# Interface replacements in a nanobody modelled against a DUF5611 family protein

The target was a DUF5611 family protein from Methanomicrobiales: MEEFEVKRGSTKDLASRIPIELSRHFGCEPEPAGGGFAIAYGAIRRLIATPGPEGKTLRVEIETDPSVDDDAVILDTIRKRNAFLEGATGFSSKERVKRSKKKAGA

The starting binder was a nanobody (VHH), numbered sequentially along its chain: QVQLQESGGGLVQPGGSLRLSCAASGSILSRFNVGWYRQAPGKQRELVAAIILGTYIRYADSVKGRFTISRDNAKNTVYLQMNSLKPEDTAVYYCTAANWGEGVYYWGQGTQVTVSS

A model of the two together, with the target as the first chain:
């Protein structure tokens, strides 16, 4: 399970935005799961996204499908996951990387 | 601070083995495609091995069957086991954190591997 920092200003309504961002970026209907929402897509057998306390973090748990062997499918899955993370957290991949540096140092 | 720190390089005879280690923060190993690049003298950096989405392993053709990438999430460490080493494996080896299709976001400082009689 990974925990991603949510940008100030994007913490409001995170719980309601999670299914919207999942549907928008993966193009499939998310299911309620454990206080959040889940999808399956491409190389992801199951992704569960849950808001952390006060919407300050996004909690993501991913189970991959090891039977997938098509690099195009894997790459497409990565792109959609990153787009979802940006939509939900308010941080781009580069910004999440930069903030990961600060988090590791704290 | 997020850091990638390599260790385990050195001088080895042809046919020998080395195990490289890369220490990283706990979150980097699960967020990124972690892997190894190398740069031989006079050549560009090239992918050696990567773990993609924590599941899919990819190797350069030149190292398949000889090198094995693995990780230990409890120790926040990625390993590169290098067997049957050849002089052409001589290079600086870099631990990397990347998103496949977006390039490398973090490079370690590198560890020298020299395969020579």
């Amino acid at each position: 399970m990974e925990e991603f920092e949510v940008k100030r200003g994007s913490t409001k309504d995170l719980a309601s935005r999670i299914p919207i961002e999942l549907s928008r970026h993966f193009g499939c209907e998310p299911e309620p799961a454990g206080g959040g929402f889940a999808i399956a897509y491409g190389a992801i057998r199951r992704l569960i996204a849950t808001p952390g306390p006060e919407g300050k973090t996004l909690r993501v748990e991913i189970e991959t499908d090891p039977s997938v062997d098509d690099d195009a499918v894997i790459l497409d899955t990565i792109r959609k996951r990153n787009a979802f993370l940006e939509g939900a957290t308010g941080f781009s991949s580069k910004e999440r990387v930069k903030r990961s540096k600060k988090k590791a140092g704290a | 601070q997020v850091q990638l720190q390599e260790s385990g390089g050195g001088l080895v005879q042809p046919g020998g083995s080395l195990r490289l280690s890369c220490a990283a923060s706990g979150s980097i190993l699960s967020r990124f495609n972690v892997g190894w690049y190398r740069q031989a003298p006079g050549k560009q950096r090239e992918l050696v091995a990567a773990i993609i989405l924590g599941t899919y392993i990819r190797y350069a053709d030149s190292v398949k069957g000889r090198f094995t990438i693995s990780r230990d999430n409890a120790k926040n460490t990625v390993y590169l086991q290098m067997n049957s080493l050849k002089p052409e494996d001589t290079a600086v080896y870099y631990c990397t954190a990347a998103n496949w299709g977006e390039g490398v976001y973090y490079w370690g400082q590198g560890t020298q591997v020299t395969v020579s009689s």

All structures and effects were computational predictions, and none was confirmed by experiment.

## Design 1: Phe32Asn/Arg58Asn

The Phe32Asn/Arg58Asn variant was predicted to bind far worse than the starting nanobody and was dropped. In CDR1, Phe32 had rested on target Val97, while Arg58 in CDR2 had formed salt bridges with target Asp69 and Asp71. The variant could not be placed reliably. Asparagine offered neither a hydrophobic ring nor a positive charge, and either loss may have been responsible.

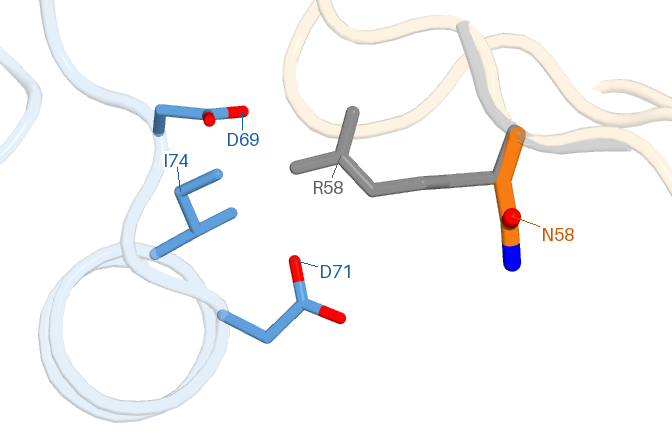
Arg58Asn laid onto the earlier pose near target Asp69, Asp71 and Ile74, with the old side chain gray, the new one orange and target residues blue. Dashes in these pictures mark polar contacts in a single prediction; the text follows the consensus of the predictions, so the two can differ.

## Design 2: Ile28Tyr/Ser30Met

Predicted affinity after Ile28Tyr/Ser30Met was greatly reduced, so the starting nanobody remained the incumbent. Within CDR1, Ile28 had made no consistent contact, whereas Ser30 had hydrogen-bonded to target Glu2. No dependable binding arrangement emerged, possibly because methionine lacked the hydroxyl for that bond.

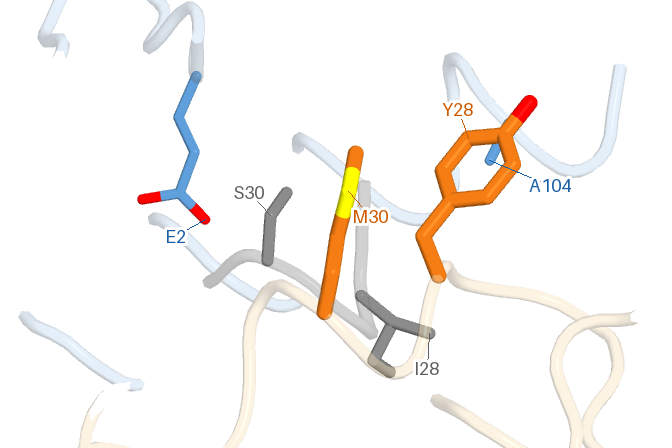
Ile28Tyr/Ser30Met with target Glu2 and Ala104.

## Design 3: Ile28Tyr/Asn33Glu

With Ile28Tyr/Asn33Glu, the target was expected to be held more tightly, and this design became the incumbent. Tyr28 reached target Lys102, engaging a previously idle position. Asn33, also in CDR1, had grazed target Ile78, while Glu33 just reached target Arg81, a plausible charge partner. Elsewhere, binder Asn99 gained a hydrogen bond to target Asn82. Neither replacement could be credited alone.

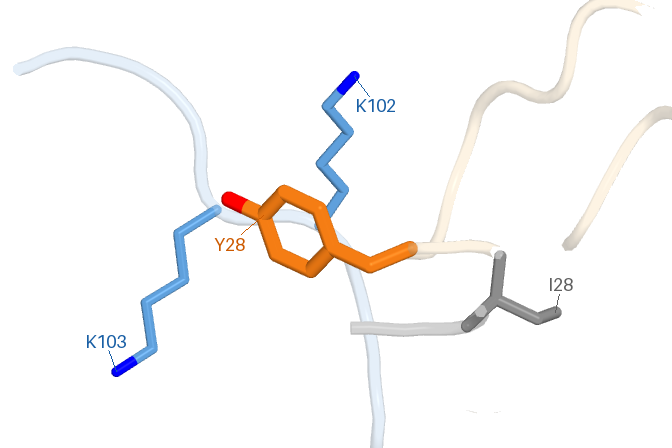
Ile28Tyr with target Lys102 and Lys103.

## Design 4: Arg58Met

For the Arg58Met variant, modelled binding deteriorated sharply, and arginine was retained. Its salt bridges with target Asp69 and Asp71 gave way to a complex with no settled orientation. Methionine was long and flexible but neutral, which suggested that this acidic patch needed a positive partner.

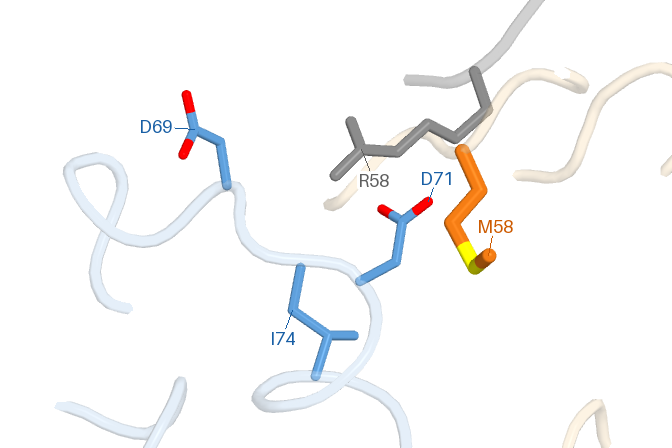
Arg58Met with target Asp69, Asp71 and Ile74.

## Design 5: Trp100Leu

In the computational screen, Trp100Leu was predicted to weaken binding and was set aside. The CDR3 tryptophan had spanned Asp71, Ile74 and Ile78 along a target helix, whereas leucine reached only Ile78. The broad indole probably covered this surface better, and a new salt bridge from binder Glu33 to target Arg81 did not compensate.

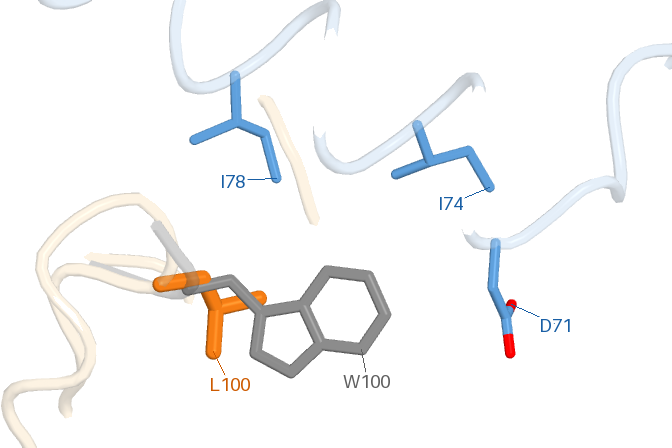
Trp100Leu with target Asp71, Ile74 and Ile78.

## Design 6: Ile52Leu

Ile52Leu made computed binding weaker, and the incumbent stood. In CDR2, Ile52 had lightly brushed target Ile74 and Ile78, while leucine settled against Ile74. However, binder Leu53 lost its packing against target Thr64, as did binder Thr55 against target Pro66. Moving the side-chain branch may have unsettled the neighbouring loop.

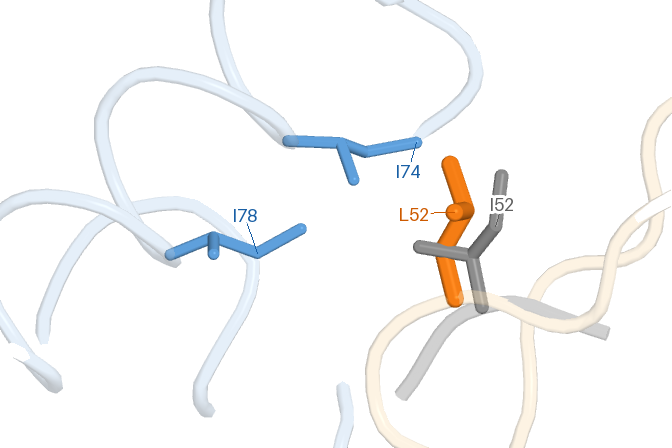
Ile52Leu with target Ile74 and Ile78.

## Design 7: Arg31Ile/Glu102Asp

The Arg31Ile/Glu102Asp variant was predicted to bind better and became the incumbent. Binder position 31 exchanged a salt bridge with target Glu2 for hydrophobic contact with target Phe4 and Val97, a patch that plausibly suited isoleucine. In CDR3, the shorter Asp102 preserved the hydrogen bond to target Ser93. Binder Glu33 also formed a salt bridge with target Arg81 and, like binder Ile52, closed against target Ile78. The replacements' separate contributions remained unknown.

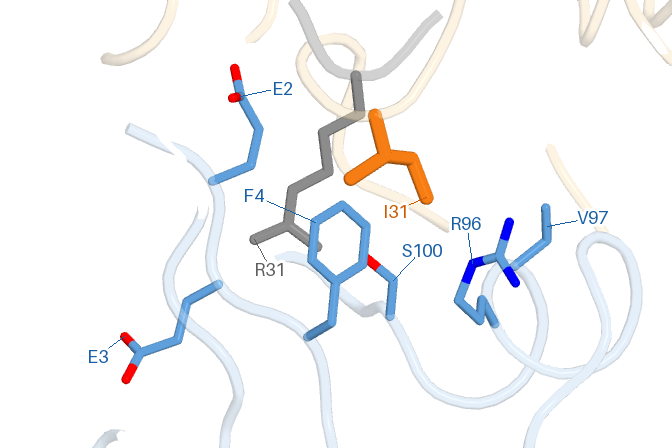
Arg31Ile with target Glu2, Phe4, Val97 and Ser100.

## Design 8: Tyr28Trp/Asp102Glu

Predicted affinity after Tyr28Trp/Asp102Glu fell steeply, and both replacements were discarded. Tyr28 had lain against target Lys101 and Lys102. The bulkier tryptophan instead met target Ser100, which lost its hydrogen bond to binder Ser27. Glu102 still bonded to target Ser93, so the contacts pointed toward a disturbed CDR1, although the longer acid might also have carried a cost.

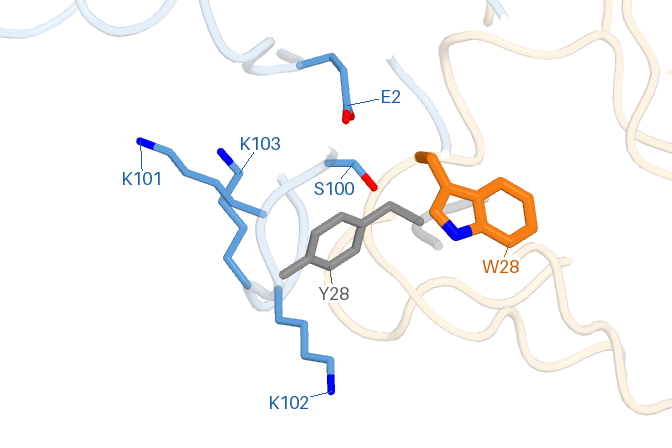
Tyr28Trp with target Ser100, Lys101, Lys102 and Lys103.

## Design 9: Ile31His/Glu33Tyr

With Ile31His/Glu33Tyr, the target was expected to be held much more weakly, and the incumbent was kept. Ile31 had contacted target Phe4 and Val97, and Glu33 had paired with target Arg81. The variant had no trustworthy placement, perhaps owing to a polar ring on the hydrophobic patch, the missing negative charge, or both.

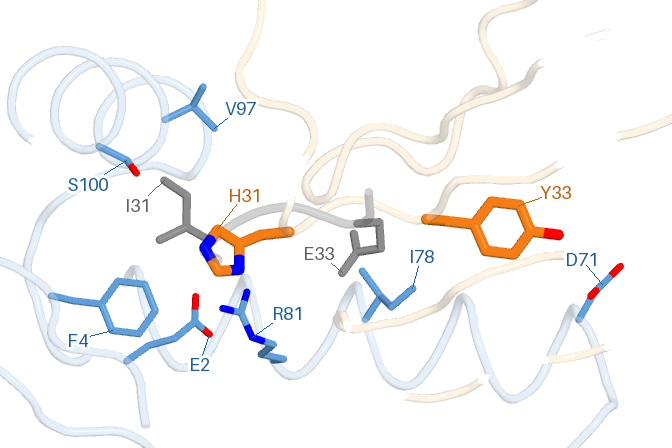
Ile31His/Glu33Tyr with target Phe4, Ile78, Arg81 and Val97.

## Design 10: Glu33Asp/Asn99Val

For the Glu33Asp/Asn99Val variant, modelled binding deteriorated greatly, and the pair was rejected. Asp33 kept the salt bridge with target Arg81, but binder positions 33 and 52 no longer pressed against target Ile78. In CDR3, Val99 traded asparagine's hydrogen bonds to target Asn82 and Ser93 for packing against Ser93. This comparison alone could not assign the loss to either site.

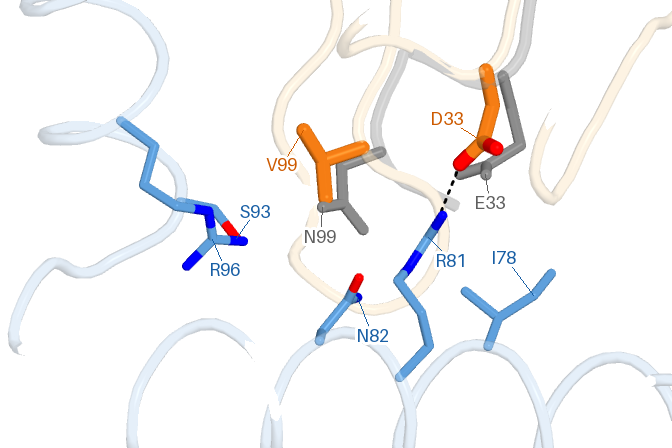
Glu33Asp/Asn99Val with target Ile78, Arg81, Asn82 and Ser93.

## Design 11: Ser30Asn/Asp102Ile

In the screen, Ser30Asn/Asp102Ile was predicted to weaken binding and was not carried forward. Binder position 30 only skimmed target Glu2 before and after. Ile102 could not reproduce aspartate's hydrogen bond to target Ser93, and binder Ile31 lost contact with target Phe4. A hydrophobic side chain beside polar target Asn82 and Ser93 was a plausible cause, though it was not tested alone.

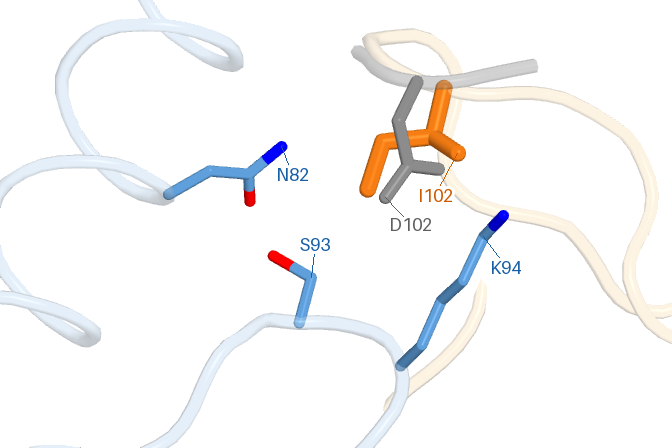
Asp102Ile with target Asn82, Ser93 and Lys94.

## Design 12: Asn99Val

Asn99Val made computed binding stronger, giving a new incumbent. Valine gave up the hydrogen bonds to target Asn82 and Ser93 and leaned against Ser93. The backbone of binder Trp100 now bonded to Asn82, and binder Asp102 fitted against both target residues, suggesting a better-seated CDR3. The result implicated Glu33Asp in the loss seen in design 10.

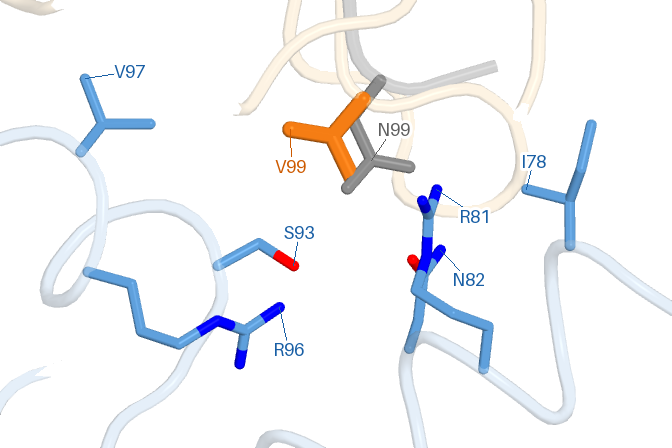
Asn99Val with target Asn82, Ser93, Arg96 and Val97.

## Design 13: Ile31Thr/Leu53Asn

The Ile31Thr/Leu53Asn variant was predicted to bind far worse and was dropped. Ile31 had covered target Phe4 and Val97, while Leu53 in CDR2 had nestled among target Thr64, Thr77, Ile78 and Arg81. No reliable complex was obtained, probably because the more polar side chains substituted poorly for hydrophobic packing at one or both sites.

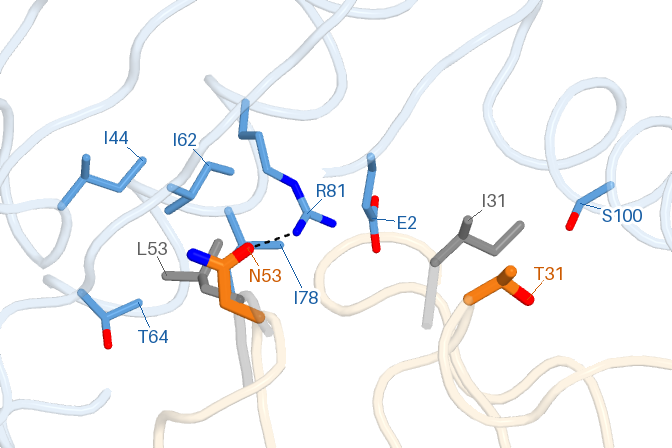
Ile31Thr/Leu53Asn with target Glu2, Thr64, Ile78 and Arg81.

## Design 14: Leu53Ser

Predicted affinity after Leu53Ser was greatly reduced, and leucine stayed. The variant found no well-defined position on the target. Serine was presumably too small and polar to fill the space among target Thr64, Thr77, Ile78 and Arg81, a reading consistent with the preceding design's asparagine.

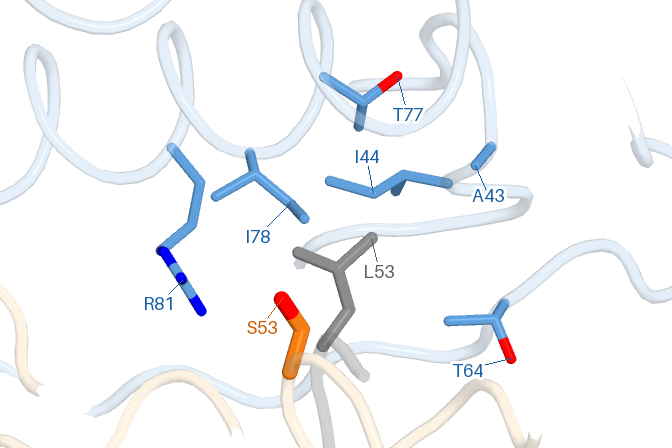
Leu53Ser laid onto the earlier pose, with target Thr64, Thr77, Ile78 and Arg81.

## Design 15: Tyr28Glu/Gly101Leu

With Tyr28Glu/Gly101Leu, the target was expected to be held about equally tightly, so the incumbent remained. Tyr28 had lain along target Ser100, Lys101 and Lys103, a stretch that glutamate scarcely reached. In CDR3, Leu101 turned glycine's glancing contacts into packing against target Leu75, Ile78 and Arg79. A loss and a gain may have cancelled, or both replacements may have mattered little.

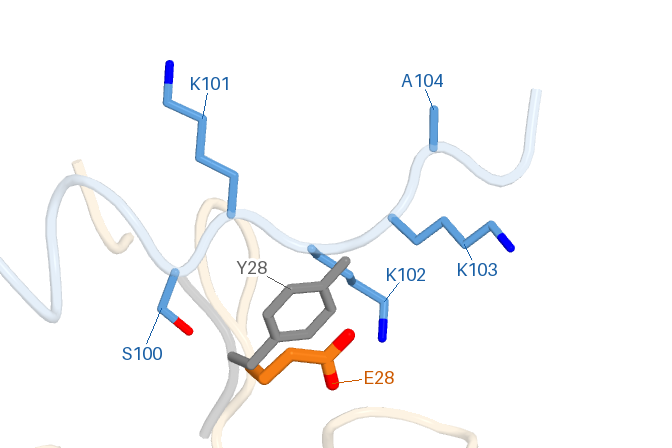
Tyr28Glu with target Ser100, Lys101, Lys102 and Lys103.

## Design 16: Phe32Tyr/Glu33Asp

For the Phe32Tyr/Glu33Asp variant, modelled binding deteriorated severely, and neither replacement was kept. Tyr32 maintained contact with target Val97, and Asp33 still paired with target Arg81. However, binder Ile52 and Leu53 lost packing against target Ile78 and Thr77, respectively. As in design 10, the shorter acid may have reached its partner at the expense of nearby packing, although the added tyrosine hydroxyl could have contributed.

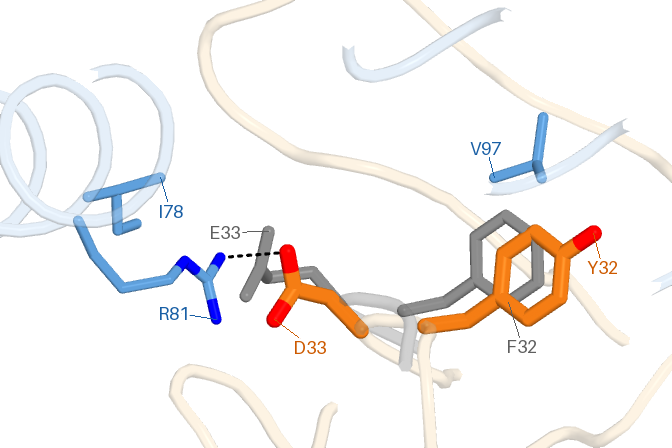
Phe32Tyr/Glu33Asp with target Ile78, Arg81 and Val97.

## Design 17: Glu33Gln

In the screen, Glu33Gln was predicted to weaken binding greatly and was rejected. Glutamine matched glutamate's length but could not form its salt bridge with target Arg81, and the binder's placement became uncertain. The charge therefore appeared important in this incumbent, even though the starting nanobody had docked with neutral Asn33.

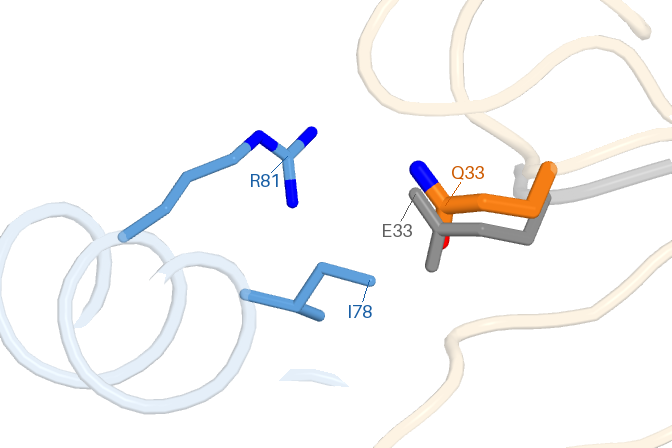
Glu33Gln with target Ile78 and Arg81.

## Design 18: Val99Thr/Trp100Gln

Val99Thr/Trp100Gln made computed binding far weaker, and the incumbent stood. The packing of Val99 against target Ser93 and of Trp100 against target Ile78 dwindled to marginal contact, while binder Tyr106 parted from target Val97. The more polar CDR3 probably sat less snugly. Design 5 made the missing indole a likely contributor, without excluding an effect of threonine.

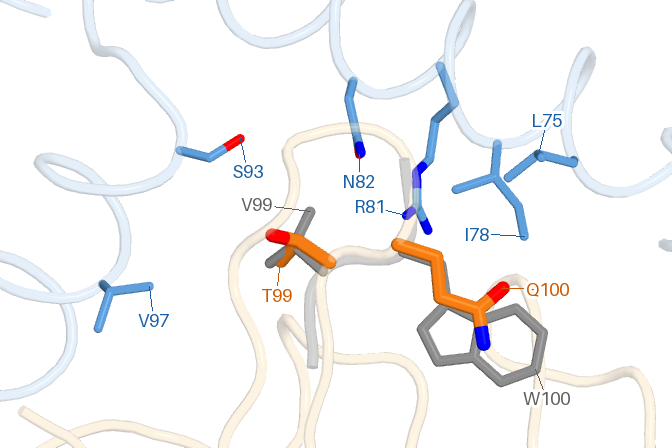
Val99Thr/Trp100Gln with target Ile78, Asn82, Ser93 and Val97.

## Design 19: Ser30Leu/Tyr56Ile

The Ser30Leu/Tyr56Ile variant was predicted to bind far worse and was dropped. Ser30 had hydrogen-bonded to target Glu2. In CDR2, Tyr56 had spread across target Thr64, Asp65, Pro66, Val68 and Ile74, bonding to the Val68 backbone. Aliphatic side chains supplied neither the hydroxyls nor the flat ring, which may explain why no convincing complex emerged.

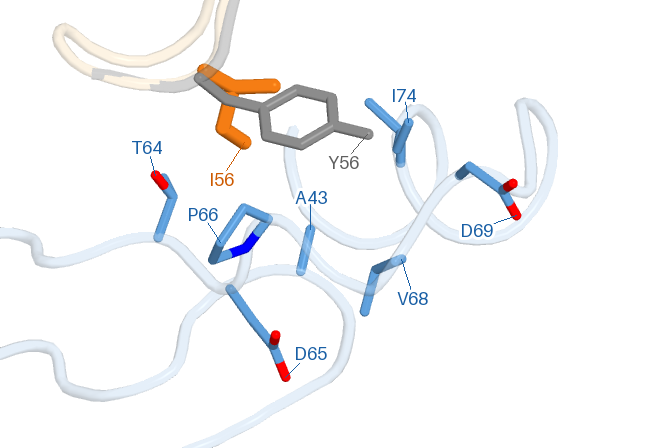
Tyr56Ile laid onto the earlier pose, with target Thr64, Asp65, Pro66, Val68 and Ile74.

## Ile28Tyr/Arg31Ile/Asn33Glu/Asn99Val/Glu102Asp and the target's preferences

The best overall was design 12, which carried Ile28Tyr/Arg31Ile/Asn33Glu/Asn99Val/Glu102Asp. Its interface was modelled with confidence, and it was predicted to bind far better than the starting nanobody.

Its sequence was: QVQLQESGGGLVQPGGSLRLSCAASGSYLSIFEVGWYRQAPGKQRELVAAIILGTYIRYADSVKGRFTISRDNAKNTVYLQMNSLKPEDTAVYYCTAAVWGDGVYYWGQGTQVTVSS

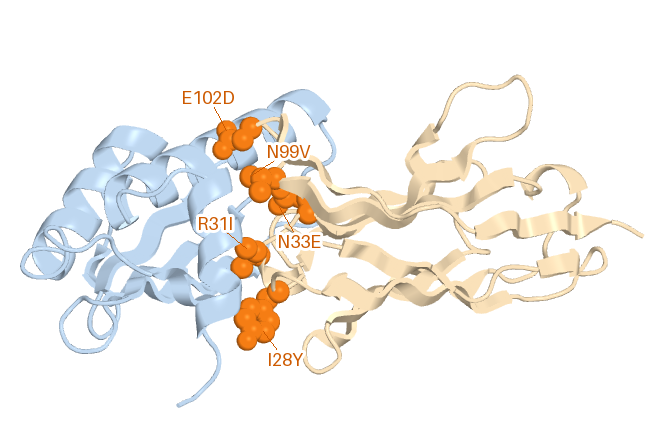
The whole final complex, with the target pale blue, the binder pale orange and side chains differing from the start as orange spheres.

The predictions favored hydrophobic packing around target Ile78, flanked by matched charges. Single replacements supported a β-branched isoleucine at binder position 52, a space-filling leucine at 53, a compact nonpolar valine at 99 and a broad tryptophan at 100. They also supported positive Arg58 facing target Asp71 and negative Glu33 facing target Arg81.

Paired replacements gave less direct support for hydrophobic binder Ile31 and Phe32 on the target's Phe4 and Val97 patch, aromatic Tyr56 along the target loop around Pro66, and short hydrogen-bonding Ser30 and Asp102 beside target Glu2 and Ser93, respectively. Binder Tyr28 suited the target's lysine-rich end, but appeared replaceable by glutamate when Gly101Leu accompanied it.

The predictions disfavored neutralizing binder positions 33 or 58, making the hydrophobic anchors smaller or more polar, and probably shortening Glu33 to aspartate, which preserved the salt bridge but not the packing around it.